# An antibody Fv against a bacterial thioredoxin-like protein

The starting design is an antibody Fv modelled on the surface of its target, a bacterial thioredoxin-like fold domain-containing protein.

Target sequence: MKIEVLGPGCPKCHDTFGKVRQVLDEVKLEAELVKITDVFEIIDKGISITPALIVEGEVKFQGRVPSIADIRNLLLEAKG

Starting design: VH: QVQLVQSGAEVKKPGASVKVSCKASGYTFTDYGMHWVRQAPGQRLEWMGDITSTNGPTGYNQKFKGRVTITRDTSASTAYMELSSLRSEDTAVYYCARGYDGTLDSWGQGTLVTVSS VL: DIVMTQSPLSLPVTPGEPASISCRSRQSLVHRNGQTFLAWYLQKPGQSPQLLIYKVSDRASGVPDRFSGSGSGTDFTLKISRVEAEDVGVYYCFQRSRGTSTFGGGTKLEIK

Predicted complex (target, then binder):
Amino acid sequence: MKIEVLGPGCPKCHDTFGKVRQVLDEVKLEAELVKITDVFEIIDKGISITPALIVEGEVKFQGRVPSIADIRNLLLEAKG
Amino acid sequence: QVQLVQSGAEVKKPGASVKVSCKASGYTFTDYGMHWVRQAPGQRLEWMGDITSTNGPTGYNQKFKGRVTITRDTSASTAYMELSSLRSEDTAVYYCARGYDGTLDSWGQGTLVTVSS
Amino acid sequence: DIVMTQSPLSLPVTPGEPASISCRSRQSLVHRNGQTFLAWYLQKPGQSPQLLIYKVSDRASGVPDRFSGSGSGTDFTLKISRVEAEDVGVYYCFQRSRGTSTFGGGTKLEIK
């Protein structure tokens, strides 16, 4: 499973990354967690508002920090 | 706190090369790009190129294409700019600057490179 | 390269008065995701440049709120609501695009 957290390193982006790492540890899920901070890579991924989360190539959200519960549900659904 | 510390002043002859270092501290070095900007005496700032936040490509100002090489050593948190085939008009202060959100948010102290015969 | 033109080249200001600096690009700086990477820097005498404004209007950390940025497309403005003696220096606009990044020619702000 590949998980990409996108943003230029703003506080919301750091918060999102930390929450994803916390949930991965909580549910014992092995994943490749990648941080994308380059603005042209973010544009190439089709993201207009950061923070953003991409799981297995699918944009799950952009423009807000998701809750721990939202992340848990997303990752458990993607596990299947 | 973000800190960019550059190597000391250099005096070079025309035709030589110079390699300027920029040691970063106070942040996760690999999360950000590094840019190089120069300023000849009394002149405007001039963007030379960058290296991206990951193993991504370098970008170069076409004015310097073929003469400038930008690299980094991630284990040492250090970026490098090497300018070859120096000419007298390359006399300038050379700055490194951290890339953040489409801008250059933190700058080194500058390195004077003097090219004289 | 995207040419960036600043005006005025020199700006003498009485302390306490407002100042306005214009930056124009020859082509739109709006990227396909709707973002514009237009920044303003101040280079005080004998110092490295420092970031004032990024993404057109976002103030960098520690920058006083008397500095503001505005504009869109090709026309951008930096305003200082009340100039102080410490604001002396050369102001540069800067754009970042894929494969090219350019500074404006600079505007020298002076106290008269």

All structures and effects here come from computation, not experiment. Residues are numbered sequentially along each chain, not by an antibody scheme.

The heavy chain lies against target Pro8 and Gly9 and makes polar contacts with target Lys35 and Thr37. The light chain covers a hydrophobic patch, target Val39, Phe40 and Ile43, while its arginines pair with target Asp38 and Asp44.

## Candidate 1

Heavy-chain Tyr32Lys/Gly102Arg with light-chain Asn33Gly/Arg98Lys is expected to reduce affinity sharply from the start. No reliable pose emerges. Heavy-chain Gly102 grazes target Val39, so arginine may put bulk and charge into a tight, nonpolar spot, although any of the four mutations could contribute.

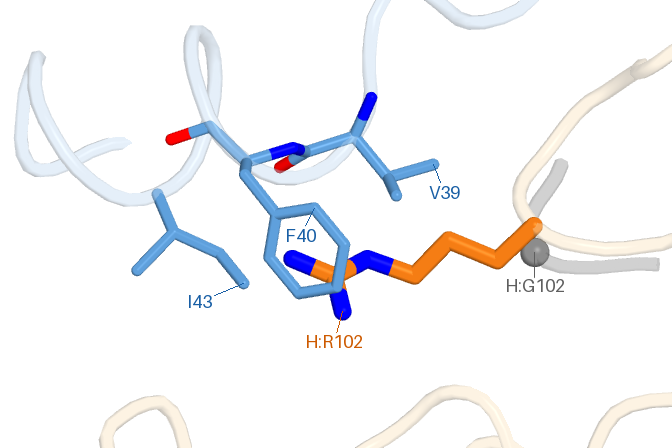
Heavy-chain Gly102Arg overlaid on the earlier pose, with the old residue gray, the new orange, and target Val39, Phe40 and Ile43 blue. The close-ups each come from a single predicted structure, whose polar contacts are dashed; some don't hold up in repeat predictions, and the text doesn't count them.

## Candidate 2

With heavy-chain Asp31Pro and light-chain Arg96Phe, expected affinity falls steeply. The original residues form salt bridges with target Lys35 and Asp38, respectively. Neither replacement is charged, which may explain why the Fv has no convincing placement.

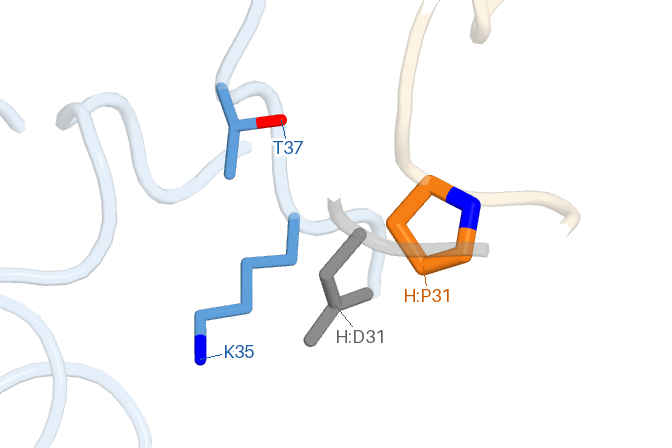
Heavy-chain Asp31Pro beside target Lys35 and Thr37.

## Candidate 3

Light-chain Arg96His alone is expected to reduce affinity greatly. In CDR-L3, the arginine both pairs with target Asp38 and rests against target Phe40. Histidine, shorter and mostly neutral, probably cannot keep the salt bridge, though the pose is too uncertain to show this.

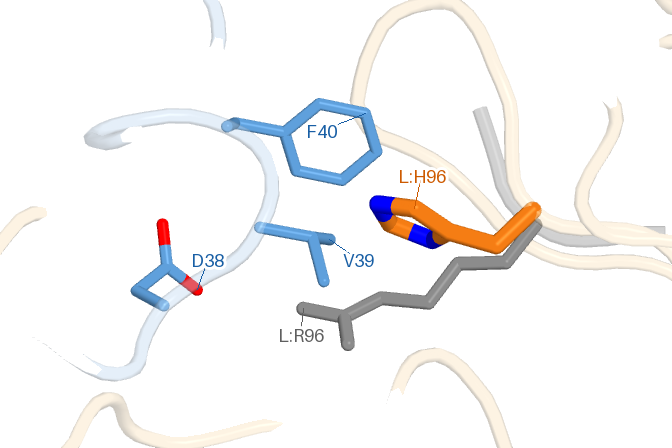
Light-chain Arg96His overlaid on the earlier pose, near target Asp38, Val39 and Phe40.

## Candidate 4

Light-chain Ser97Gly is expected to enhance affinity and becomes the running best. Both residues only brush target Phe40. The gains appear elsewhere: heavy-chain Tyr32 now lies against target Gly9 and hydrogen-bonds to its backbone and to target His14. Glycine's backbone freedom may let the Fv settle differently.

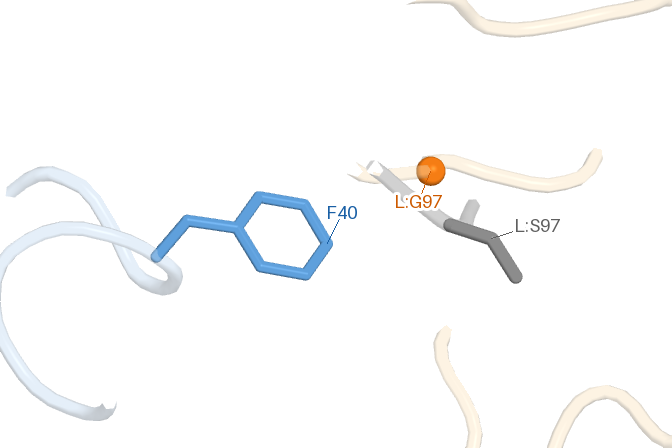
Light-chain Ser97Gly next to target Phe40.

## Candidate 5

Combining heavy-chain Asp31Glu/Thr52Asp with light-chain Phe37Val/Arg98His puts expected affinity far below the running best. No dependable pose results. Plausible costs include a new negative charge beside target Asp38, less cover for target Val39 and Phe40, and loss of a salt bridge to target Asp44.

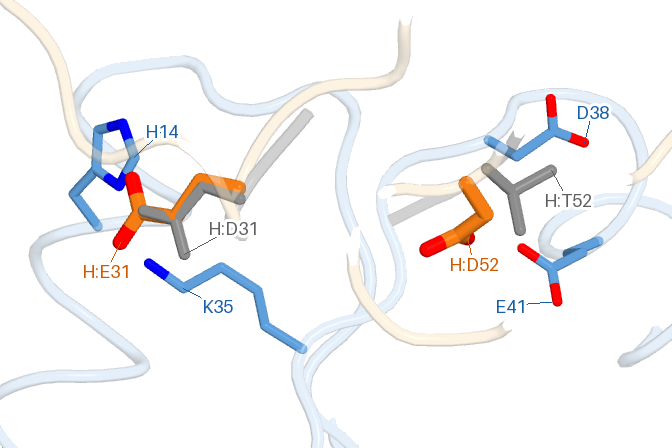
Heavy-chain Asp31Glu/Thr52Asp overlaid on the earlier pose, with target His14, Lys35, Asp38 and Glu41.

## Candidate 6

Heavy-chain Tyr32Glu plus light-chain Asn33Asp/Arg96Ile/Arg98Thr is expected to reduce affinity severely. The binding geometry is unresolved. The mutations remove the tyrosine that engages target Gly9 and His14, along with two salt-bridging arginines, and add two acids that probably suit this acidic site poorly.

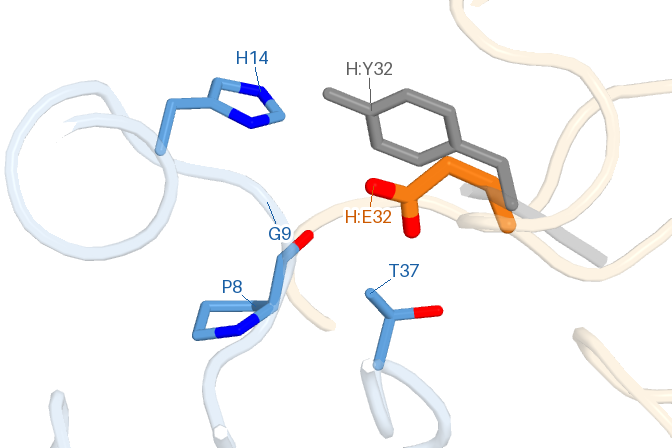
Heavy-chain Tyr32Glu overlaid on the earlier pose, with target Pro8, Gly9, His14 and Thr37.

## Candidate 7

Together, heavy-chain Thr54Ser/Gly56Tyr/Tyr100Phe and light-chain Asn33Tyr are expected to enhance affinity, and all four join the running best. Where light-chain Asn33 packed against target Ile43 alone, the broad tyrosine ring also reaches target Gly46, Ile47 and Ser48. Light-chain Gln35 now meets target Ile43 as well.

Heavy-chain Tyr56 lies against target Glu41, where glycine made no lasting contact. Heavy-chain Ser54 keeps the hydrogen bond to that glutamate, and heavy-chain Phe100 stays on target Pro8 and Gly9. Added aromatic surface is a likely explanation, but no mutation is isolated.

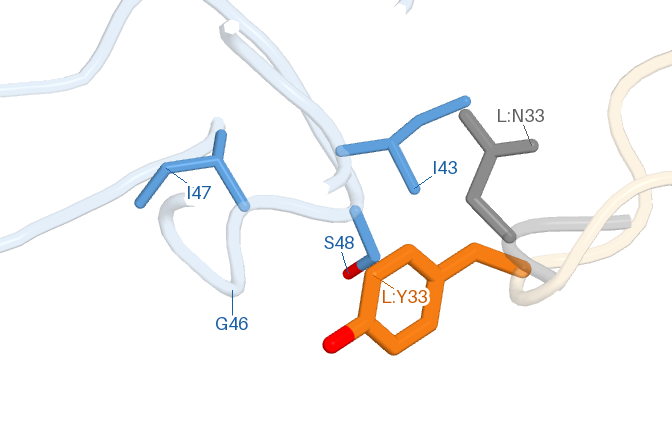
Light-chain Asn33Tyr with target Ile43, Gly46, Ile47 and Ser48.

## Candidate 8

For light-chain Arg96Asn, a large reduction in affinity is expected. The short amide loses the salt bridge to target Asp38 and only skims target Phe40. Heavy-chain Tyr32 also loses its packing with target Gly9 and its bond to target His14, suggesting that the disturbance spreads.

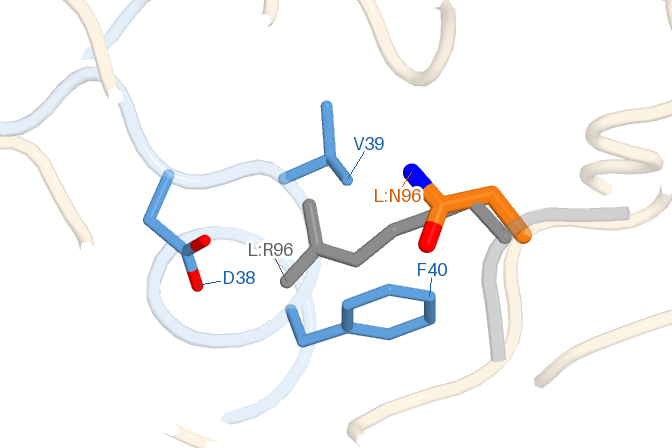
Light-chain Arg96Asn near target Asp38, Val39 and Phe40.

## Candidate 9

Heavy-chain Gly99Glu with light-chain Arg96His is expected to enhance affinity, so both enter the running best. Histidine gives up the salt bridge but, unlike asparagine, stays against target Phe40. Heavy-chain Tyr56 gains a hydrogen bond to target Glu41. The new glutamate sits near the like charge of target Asp38, while heavy-chain Asp50 no longer does.

These contacts do not fully explain the gain. The same histidine fares badly in candidate 3, so its effect apparently depends on the glutamate, the mutations adopted since, or both.

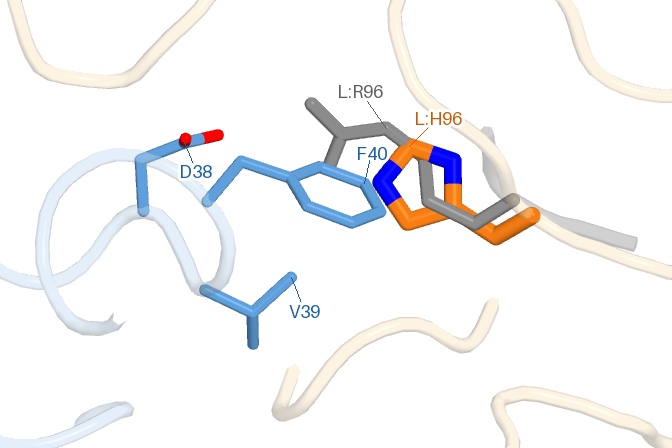
Light-chain Arg96His with target Asp38, Val39 and Phe40.

## Candidate 10

Pairing heavy-chain Ser53Asn with light-chain Arg32Asp is expected to reduce affinity drastically. With no trustworthy pose, the reasons are tentative. Asparagine may spoil serine's hydrogen bond to target Thr37, while aspartate replaces a long side chain on target Ile43 with an acid near target Asp44.

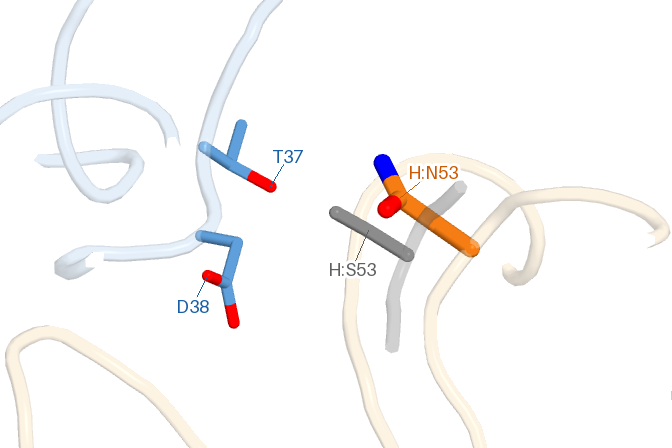
Heavy-chain Ser53Asn overlaid on the earlier pose, beside target Thr37 and Asp38.

## Candidate 11

Heavy-chain Asp101Arg and light-chain Tyr33Leu/Phe37Thr/Gly99Asn bring a steep drop in expected affinity. The Fv cannot be placed reliably. Removing two aromatic rings probably uncovers the hydrophobic patch, and the charge reversal beside target Pro8 may add to the cost.

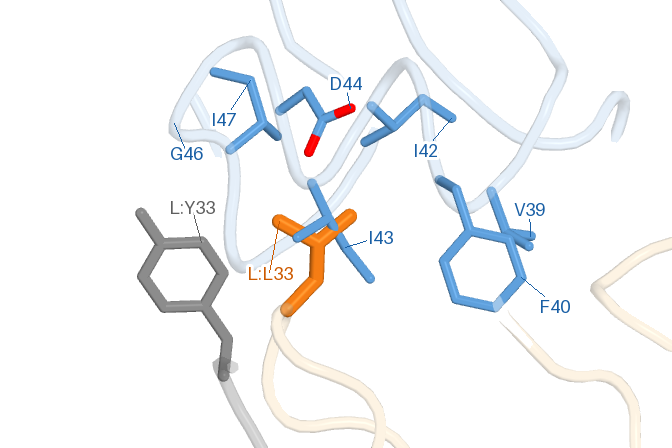
Light-chain Tyr33Leu overlaid on the earlier pose, with target residues including Phe40, Ile43, Gly46 and Ile47.

## Candidate 12

Heavy-chain Thr52Arg with light-chain Phe37Val is expected to reduce affinity. The arginine gains a salt bridge to target Asp38 and contact with target Phe40. However, valine scarcely reaches the patch that phenylalanine covered, and heavy-chain Ser54 and Tyr56 lose their hydrogen bonds to target Glu41. These losses seem to outweigh the new ion pair.

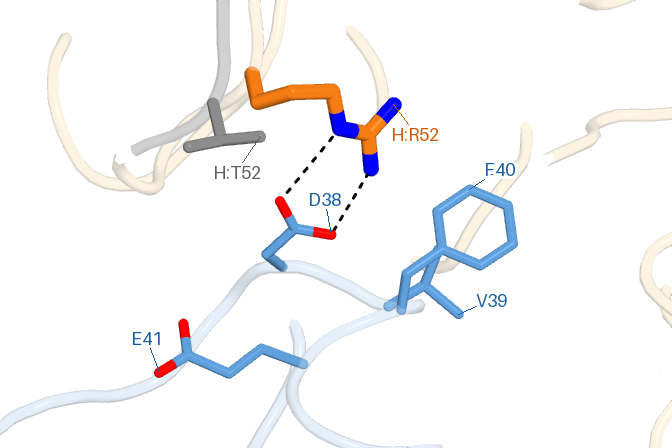
Heavy-chain Thr52Arg among target Asp38, Val39, Phe40 and Glu41.

## Candidate 13

With light-chain His96Ser/Arg98Asn, much lower affinity is expected. Serine still meets target Phe40, but asparagine keeps neither of arginine's contacts, with target Phe40 and Asp44. Heavy-chain Tyr32 also loses its hold on target Gly9, and heavy-chain Tyr56 switches its hydrogen bond from target Glu41 to Asp44.

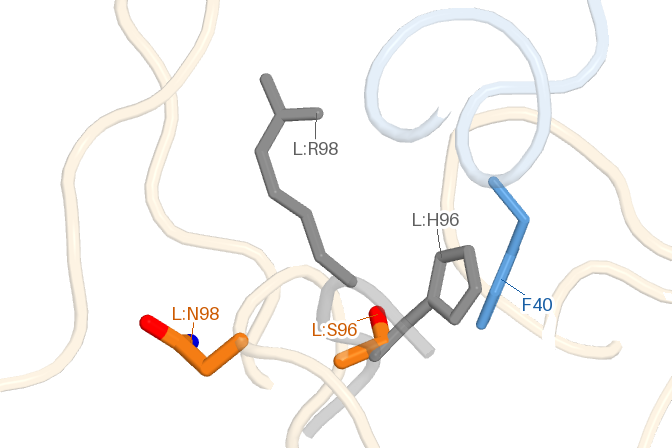
Light-chain His96Ser/Arg98Asn near target Phe40, with the old binder overlaid on the new pose.

## Candidate 14

Light-chain Tyr33Arg/Arg98Phe is expected to reduce affinity greatly. The new arginine covers target Ile43 and Gly46 but not Ile47 or Ser48, and phenylalanine finds no stable contact. Light-chain Arg32 takes up a salt bridge with target Asp44, apparently too little compensation.

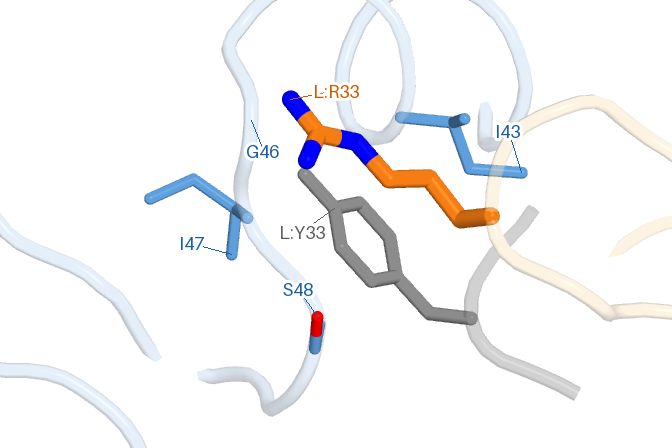
Light-chain Tyr33Arg with target Ile43, Gly46, Ile47 and Ser48.

## Candidate 15

After heavy-chain Ser53Tyr/Phe100Val and light-chain Gly97Ala/Arg98Ala, expected affinity is far lower. The pose is uncertain. Tyrosine may crowd target Thr37, valine offers less surface to target Pro8, Gly9 and Cys10, and alanine cannot pair with target Asp44.

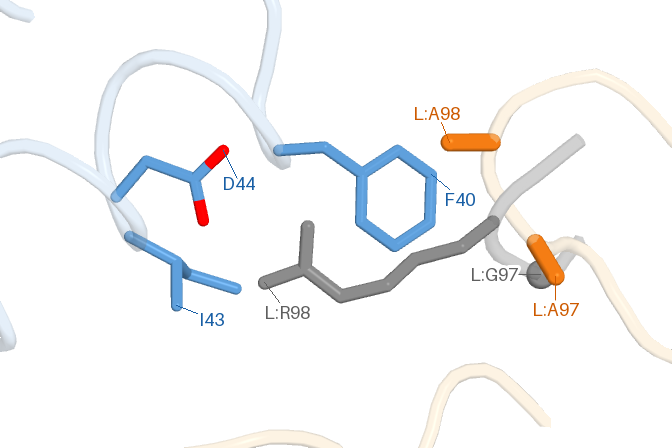
Light-chain Gly97Ala/Arg98Ala near target Phe40, Ile43 and Asp44.

## Candidate 16

On its own, heavy-chain Gly102Phe is expected to reduce affinity sharply. No credible pose remains. A hydrophobic ring might seem a natural partner for target Val39, but this CDR-H3 position probably lacks room for it or needs glycine's flexibility.

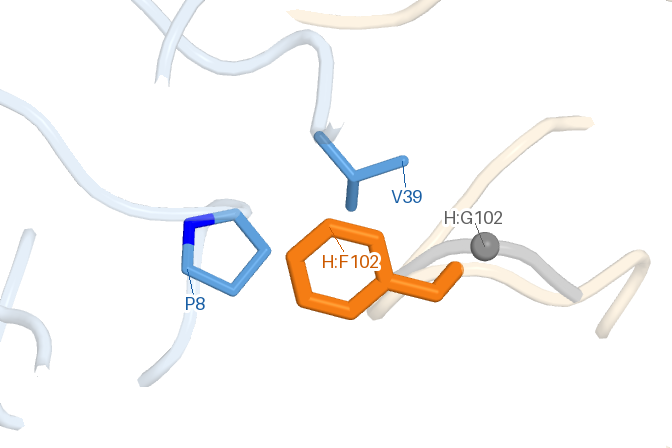
Heavy-chain Gly102Phe overlaid on the earlier pose, beside target Pro8 and Val39.

## Candidate 17

Heavy-chain Phe100Met/Asp101Pro/Gly102Ala with light-chain Arg98Glu causes a large expected loss of affinity. The complex is poorly defined. Three consecutive changes may reshape CDR-H3 over target Pro8, while glutamate would face target Asp44 with a like charge.

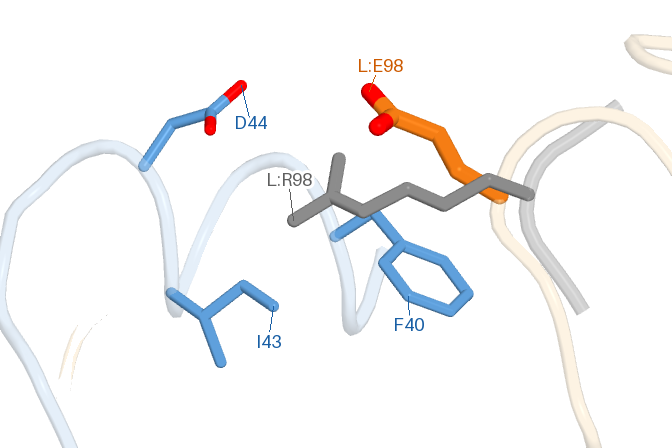
Light-chain Arg98Glu with target Phe40, Ile43 and Asp44.

## Candidate 18

The single mutation light-chain Arg98Tyr is expected to reduce affinity severely. Tyrosine keeps neither the packing against target Phe40 nor the salt bridge to target Asp44, and new hydrogen bonds elsewhere do not make up the difference. Arginine probably suits this position because it combines a long packing surface with a positive tip.

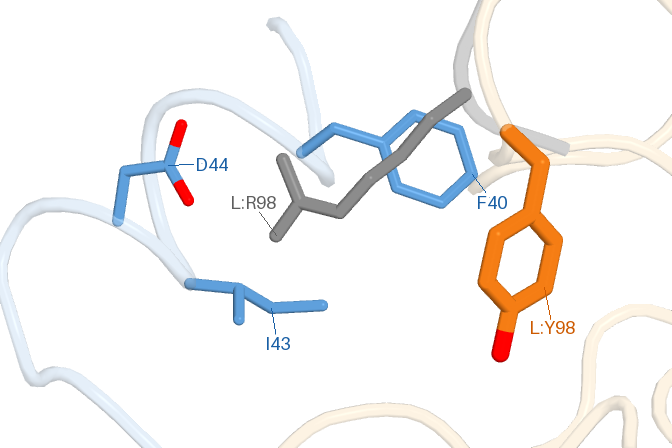
Light-chain Arg98Tyr beside target Phe40, Ile43 and Asp44.

## The final design and what the target wants

Candidate 9 is the overall best, with expected affinity far above the start and a confidently predicted interface. It carries heavy-chain Thr54Ser/Gly56Tyr/Gly99Glu/Tyr100Phe and light-chain Asn33Tyr/Arg96His/Ser97Gly.

Final design: VH: QVQLVQSGAEVKKPGASVKVSCKASGYTFTDYGMHWVRQAPGQRLEWMGDITSSNYPTGYNQKFKGRVTITRDTSASTAYMELSSLRSEDTAVYYCAREFDGTLDSWGQGTLVTVSS VL: DIVMTQSPLSLPVTPGEPASISCRSRQSLVHRYGQTFLAWYLQKPGQSPQLLIYKVSDRASGVPDRFSGSGSGTDFTLKISRVEAEDVGVYYCFQHGRGTSTFGGGTKLEIK

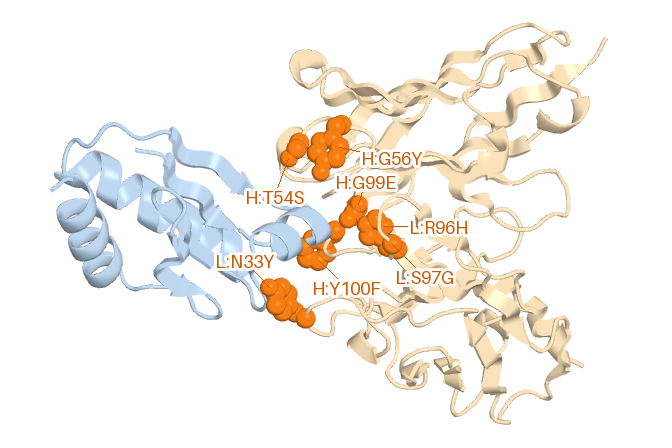
The final complex, with the target pale blue, the binder pale orange, and side chains changed from the start as orange spheres.

The predictions favor aromatic cover of the target's hydrophobic patch and adjoining loop: light-chain Phe37 on target Val39, Phe40 and Ile43, and light-chain Tyr33 extending to target Gly46 through Ser48. They also favor light-chain Arg98, which joins packing on target Phe40 to a salt bridge with target Asp44. Light-chain position 96 takes arginine or, depending on context, histidine against target Phe40, and light-chain position 97 does better as glycine than serine.

In the favored design, heavy-chain Asp31 pairs with target Lys35, and the rings of heavy-chain Tyr32 and Phe100 cover the loop around target Gly9. Hydroxyls link heavy-chain Ser53 to target Thr37, and heavy-chain Ser54 and Tyr56 to target Glu41. These positions change only in combinations, so their individual worth is less certain.

The predictions disfavor bulk at heavy-chain Gly102, replacement of light-chain Arg98, and combinations that strip rings from the hydrophobic patch. Added acids near target Asp38 and Asp44 generally accompany poor outcomes, with heavy-chain Glu99 the exception.